# A minibinder against a Chloroflexota DinB family protein

The starting design was a 67-residue helical minibinder, set against a DinB family protein from a Chloroflexota bacterium. All structures and outcomes here came from computation, and no affinity was measured.

Target: MEVAEFIQHALERVTRSTTRVLTGLNDEELMWRPGPECNSIALILFHGARSEDSFIQERVLGQPQIWESEEWHKKLNMQPSDRGAGLTSEQIVAFHVVDTKTLMSYCEAVRARTMAYLKDKKSSDFDRIVKMARFGDMPVGAVFALVLVHTAEHIGDISYLRGMQRGLNK

Starting binder: SLEDLVKELIEEVAAELGLKNGFDRDELQSIADDVLAEAKKKGVKNVADLKAIVREHVKRYLKQFGF

Folding the sequences together gives this model.
């Protein structure tokens, strides 16, 4: 199995898992938080998409993040610098996605761009070293591993938040 | 500028906390925007108090989501 085929398969699996854990949730459930300093599902989705956009489009490809180039911050009525990370308690409480369909569209657009990158890649293309700032220098293949692990951790968080609201078998 | 000073303090604090590489561009901007907003609200008048605000924001940023 070539490296690109492995990553494509893994990304397709985590995409299906994300769809599954979100199925049937309404806007109130997406924005629900179990306590005052806790994440919502919507906040986790936003942070995950912003991270993938940064890692793949900017760091791997050297292109503007689609957050900026497609003006998703305007579509979501958010600031360009919003990342969904490092929020104060007040900012977590104030975090609200007016249009959850638009948030889902951003997540989907980011993933589609990630998948488009992989379409014509050879295994040797994943050996190129990129600068990942505080994560250090690493090969492109390791950046995709970071994206996959980060996404899987978030699916676990989302699944747990779903279970808190609906119960494990609903 | 005050923004430039804040960004310098962010990288200084990050190094003190053990980060060998600095923040990426949009991480740095996000933390700086939050620091500037708090510094303005509190009427911060000296570098030591500004750096204390910076330290709080950097620590919180690094704790959330656990990369």
């Amino acid at each position: 199995m070539e490296v690109a085929e492995f990553i494509q398969h893994a990304l397709e699996r985590v995409t299906r898992s994300t769809t599954r854990v979100l199925t049937g949730l309404n806007d109130e459930e997406l924005m629900w938080r179990p306590g005052p300093e806790c994440n919502s599902i919507a906040l986790i989705l936003f942070h995950g998409a912003r991270s993938e956009d940064s890692f793949i489009q900017e760091r791997v490809l050297g292109q503007p993040q689609i957050w900026e180039s497609e003006e998703w911050h305007k579509k979501l009525n958010m600031q360009p610098s919003d990342r969904g990370a490092g929020l104060t308690s007040e900012q977590i409480v104030a975090f609200h996605v007016v249009d959850t369909k638009t948030l889902m569209s951003y997540c989907e657009a980011v993933r589609a761009r990630t998948m488009a990158y992989l379409k014509d890649k050879k295994s040797s293309d994943f050996d190129r070293i990129v600068k990942m700032a505080r994560f250090g220098d690493m090969p492109v293949g390791a950046v995709f591993a970071l994206v996959l692990v980060h996404t899987a951790e978030h699916i676990g968080d989302i699944s747990y938040l779903r279970g808190m609201q609906r119960g494990l078998n609903k | 500028s005050l923004e430039d000073l804040v960004k310098e303090l962010i990288e200084e604090v990050a190094a003190e906390l053990g980060l060998k590489n600095g923040f990426d561009r949009d991480e740095l901007q996000s933390i700086a925007d939050d620091v500037l907003a708090e510094a303005k609200k509190k009427g911060v008048k000296n570098v030591a108090d500004l750096k204390a605000i910076v330290r709080e924001h950097v620590k919180r940023y690094l704790k959330q989501f656990g990369f």

The binder's second helix and the loop before it lay across a charged surface that included target R50, E58, R83 and R134. Its third helix rested on target A85 to T88, and its C-terminal F65 and F67 reached toward target H47, F135 and H150.

Each mutant was compared with the parent, meaning the best design up to that point. Changes always refer to the binder, and target residues are marked as such.

## The rim around target S81 to Q91

D24G+R60T altered a loop aspartate that grazed target R59 and its neighbors, and a helix 3 arginine that packed on target G86 and T88 and hydrogen-bonded to the G86 backbone. Predicted binding was far weaker, with no reliable pose. A looser loop or lost rim packing could have been responsible.

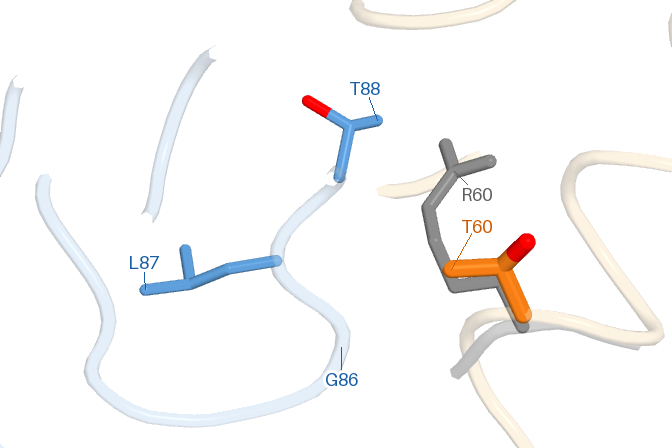
R60T beside target G86, L87 and T88, with the old side chain gray, the new one orange and target residues blue. These views use one predicted model apiece and draw its polar contacts as dashes; some don't hold up in repeat predictions, and the text doesn't count them.

D34Q replaced a helix 2 aspartate that hydrogen-bonded to target Q91. Predicted affinity increased, and this mutant became the parent. Q34 bonded to the backbone of target A85, while R60 lost its backbone hydrogen bond. A longer, neutral side chain may have suited this uncharged rim, though the new bond did not persist in later parents.

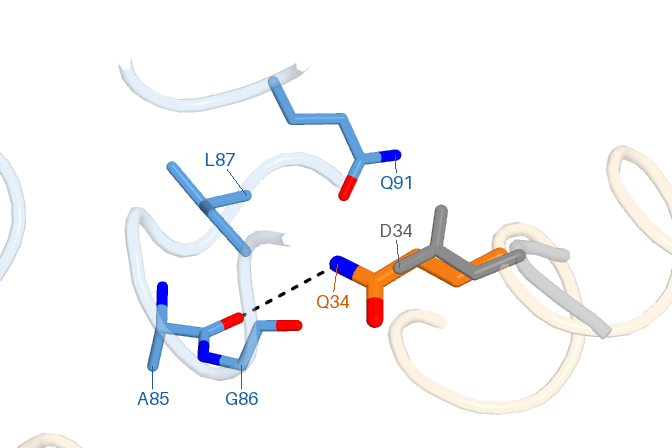
D34Q with target A85, G86, L87 and Q91.

N21H+S30G+D33K+R60H changed the contacts of N21 with target A133, of S30 and D33 with target S81, and of R60 with the rim. The combination was predicted to be severely damaging. No dependable pose emerged, so no single change could be blamed, although both partners of target S81 had been replaced at once.

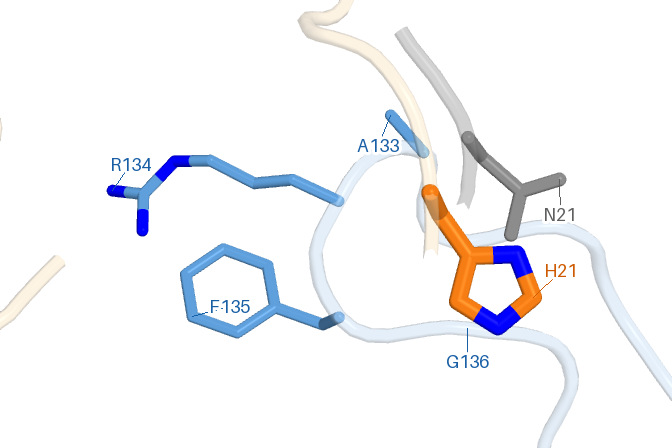
N21H near target A133, R134, F135 and G136.

## The tail and the charged center

F67A removed the terminal ring, which packed on target F55, F135, L146 and H150, while the residue's backbone bonded to target R134. The change was predicted to be tolerated, with no clear gain, and the parent was kept. A67 still touched target F55 and H150, and its backbone bonded to target H47. Despite its contacts, the ring seemed dispensable.

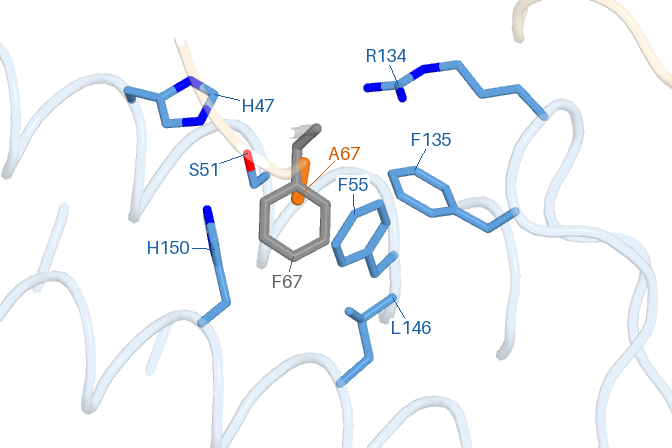
F67A among target H47, F55, F135, L146 and H150.

E27M replaced a helix 2 glutamate that packed on target R83 and R134 and formed a salt bridge with the latter. Predicted affinity decreased sharply. Methionine lay against target R83 and A85, but the bridge was gone, as was the packing of F23 on target R134. The carboxylate probably held that arginine in place, which a neutral side chain could not do.

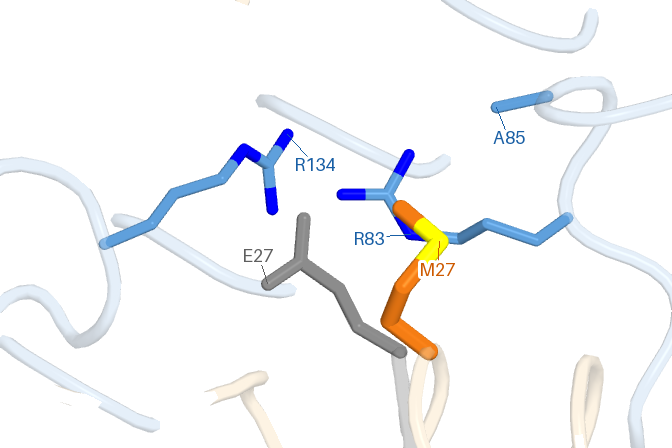
E27M with target R83, A85 and R134.

D24E+L28F+G66P+F67A combined changes to D24, which packed on target R59, to L28 and G66, which had no steady contacts, and to the terminal ring. Predicted binding was improved, and all four were carried into a new parent. E24 formed a salt bridge with target R59 and a hydrogen bond to the target A133 backbone, and D26 gained a bond to target S54. F28 and P66 made no steady contact, and A67 only brushed the surface. Glutamate's extra reach was a plausible cause, but it was not tested alone.

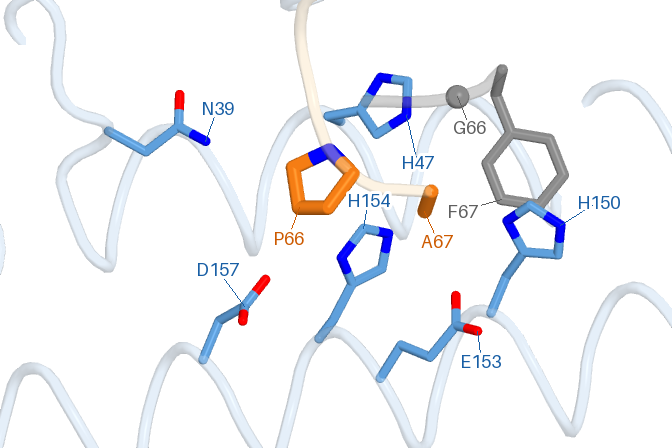
F67A and G66P near target H47, H150, E153 and H154, with the old binder overlaid on the new pose.

R25K shortened the helix 2 residue that formed salt bridges with target E58 and E68. This was expected to reduce affinity, and it was not retained. K25 lost both bridges and only skimmed target E58 and R59. Positive charge alone was apparently not enough, perhaps because spanning the glutamates took arginine's broad guanidinium group.

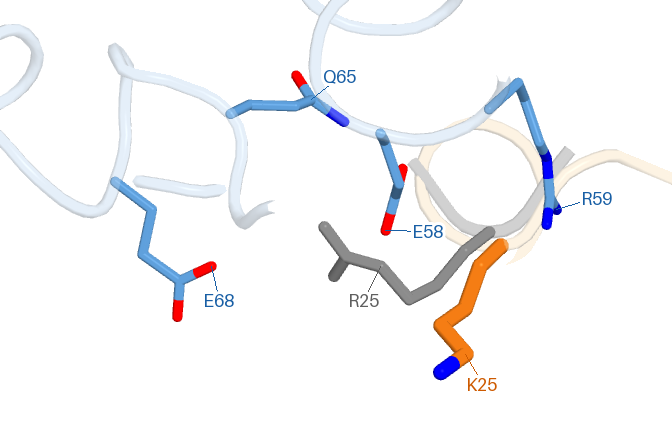
R25K with target E58, R59, Q65 and E68.

## Across the binding face

L19Y+E24K+S30Y+Q64R changed L19 on target R134, E24 at target R59 and A133, and the hydrogen bonds from S30 and Q64 to the backbones of target S81, G86 and L87. Predicted binding was much weaker, and the model found no trustworthy pose. Charge reversal beside an arginine and crowding by larger side chains were both possible causes.

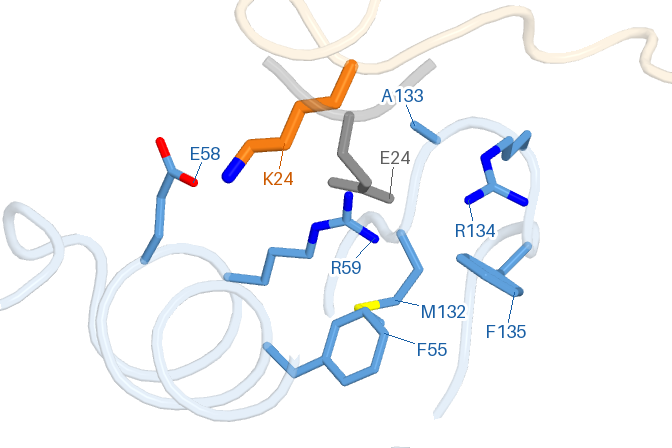
E24K near target F55, R59, A133 and R134.

E27V+D33S+Q34M+R60S replaced the E27 bridge to target R134, the D33 bond to target S81, the Q34 bond then made to target Q91, and the R60 rim packing. A large loss of affinity was predicted. M34 and S60 found contacts at target G86 and L87, but V27 touched only target R83, S33 scarcely reached target S81, and E24 lost its bridge. As with E27M, removing the acid at 27 probably contributed.

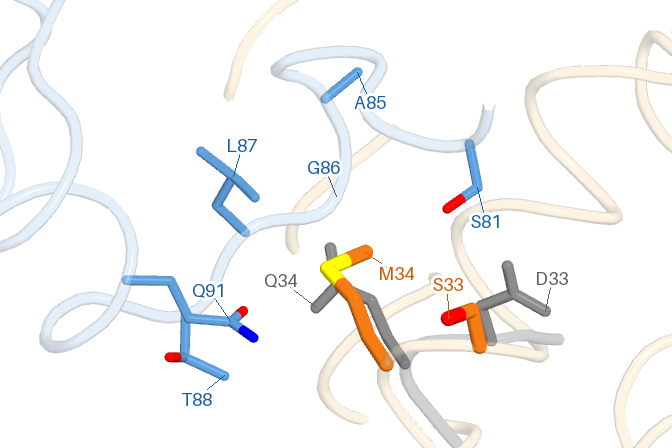
Q34M and D33S with target S81, G86, L87 and Q91.

E24K+S30T reversed the charge paired with target R59 and enlarged the serine bonded to the target S81 backbone. Predicted affinity fell steeply. T30 kept that bond, whereas K24 sat against target R59 and close to target R83, and D26 lost its bridge to target R50. Placing lysine among arginines was the likelier problem, although the changes were not separated.

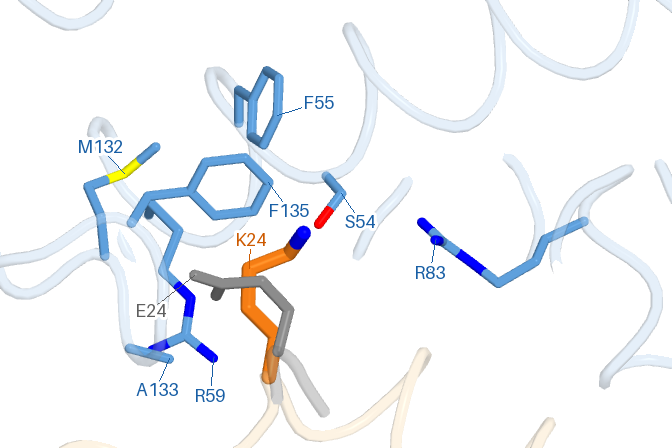
E24K with target F55, R59, R83 and A133.

## The C-terminal end and the rim

F65H+P66Y changed a phenylalanine packed on target H47 and H154, along with a proline that lacked steady contacts. Binding was predicted to weaken. Both new residues made only glancing contact, and L62 came away from target R134. The more polar histidine may have seated less well, or the tail may have needed proline's stiffness.

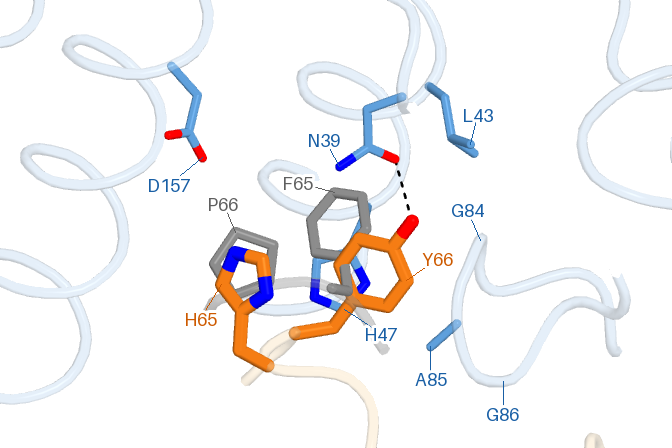
F65H and P66Y near target N39, H47, A85 and D157.

N21M+Q29N+R60Y+Y61N altered N21 on target A133, Q29 at the fringe of target S81, R60 on the rim, and Y61, which lay over target R83, A85 and G86. This set was expected to reduce affinity greatly. The first three positions kept similar contacts, but N61 offered only a hydrogen bond to target R83, and D26 lost its bridge to that arginine. Losing the tyrosine ring may have unsettled the charged center.

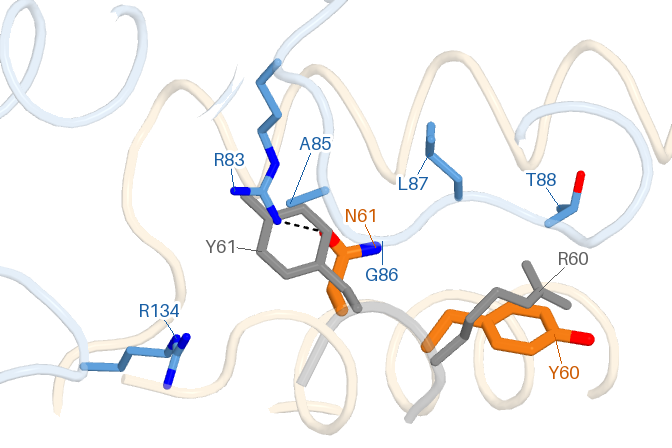
Y61N and R60Y with target R83, A85, G86 and T88.

E24S+D33N+N46E+P66G changed the residues paired with target R59 and S81, plus two loop residues without steady contacts. Predicted binding was reduced. N33 preserved the bond to target S81, E46 stayed clear of the target, and G66 just grazed target R134. S24 lost the glutamate's salt bridge and backbone bond, which may have explained the decline, as might a floppier tail.

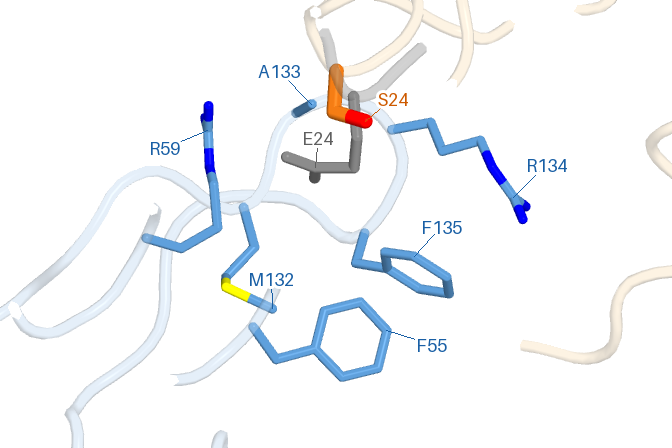
E24S with target F55, R59, A133 and F135.

S30K+Q34S+Y61E+Q64L replaced the hydrogen-bonding residues facing target S81, Q91, G86 and L87, together with the Y61 ring. The mutant was predicted to be highly damaging and yielded no credible pose. Leucine could not supply glutamine's side-chain hydrogen bonds, and lysine added positive charge near target R83, but the individual effects remained unknown.

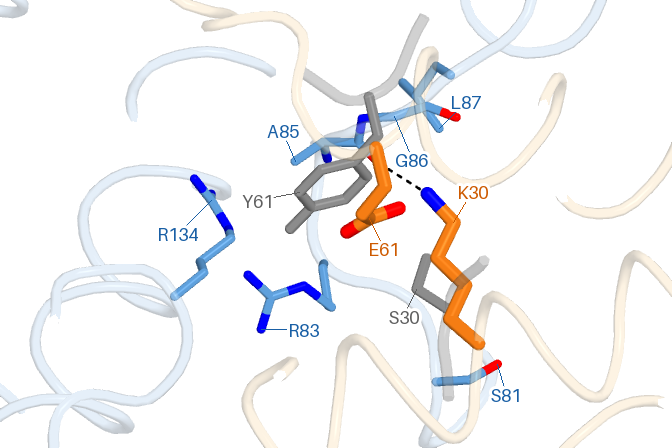
Y61E and S30K near target S81, R83, A85 and G86.

## An outer loop and the tail

V44Y+A67G changed a loop valine with no steady target contact and the terminal alanine that brushed target H150 and E153. The pair was predicted to be advantageous and became the parent. Y44 made no steady contact, and G67 lightly touched target R134 and F135, so their own contacts did not explain the gain. A smaller terminus may have let the tail settle differently, since F65 now lay partly where F67 once had.

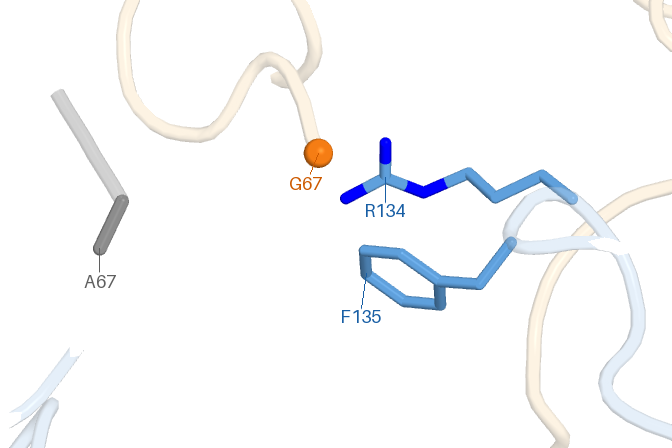
A67G near target R134 and F135, with the old binder overlaid on the new pose.

F65L replaced a ring that, in this parent, packed on target H47, F55, A85, F135 and H150, with its backbone bonded to target R134. Predicted affinity decreased markedly, and the parent was kept. L65 packed only on target R134, and P66 lost its backbone bond to that residue. Leucine apparently could not fill this aromatic-lined site as phenylalanine did.

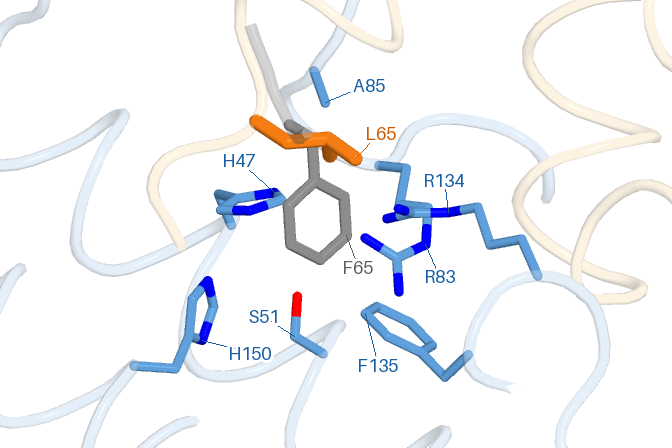
F65L among target H47, A85, R134, F135 and H150.

## What the target favors

The best design was the V44Y+A67G mutant, which differed from the start by D24E+L28F+D34Q+V44Y+G66P+F67G. Its predicted binding was far stronger than the starting design's, and its interface was modelled with confidence.

Best binder: SLEDLVKELIEEVAAELGLKNGFERDEFQSIADQVLAEAKKKGYKNVADLKAIVREHVKRYLKQFPG

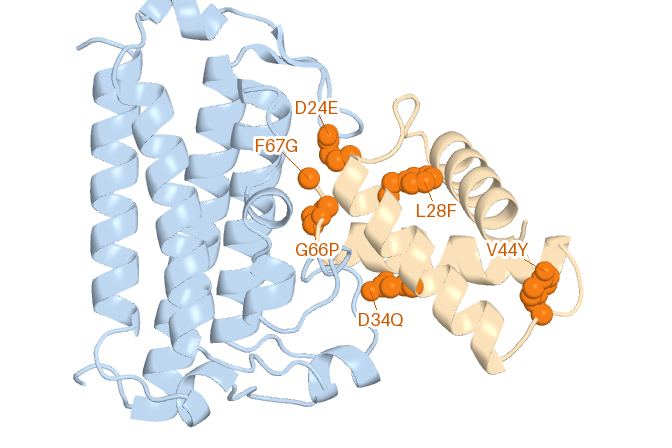
The final complex, with the target pale blue, the binder pale orange and side chains that differ from the start as orange spheres.

The predictions favored matched charges at binder positions 24 to 27, and phenylalanine at 65 in the site around target H47, F55, F135 and H150. Single changes supported arginine at 25 for target E58 and E68, glutamate at 27 for target R134, phenylalanine over leucine at 65, and glutamine over aspartate at 34. Glutamate at 24, facing target R59, was supported only in combinations. D26 bridged target R50 and R83 but was never varied.

Along the rim, the best models kept the small polar S30 and D33 at target S81, with R60, Y61 and Q64 over target A85 to T88, although none was changed alone. Position 67 needed no large side chain. The predictions argued against lysine at 24 or 25, hydrophobic replacements for E27, giving up the phenylalanine at 65 or tyrosine at 61, and replacing several rim contacts at once.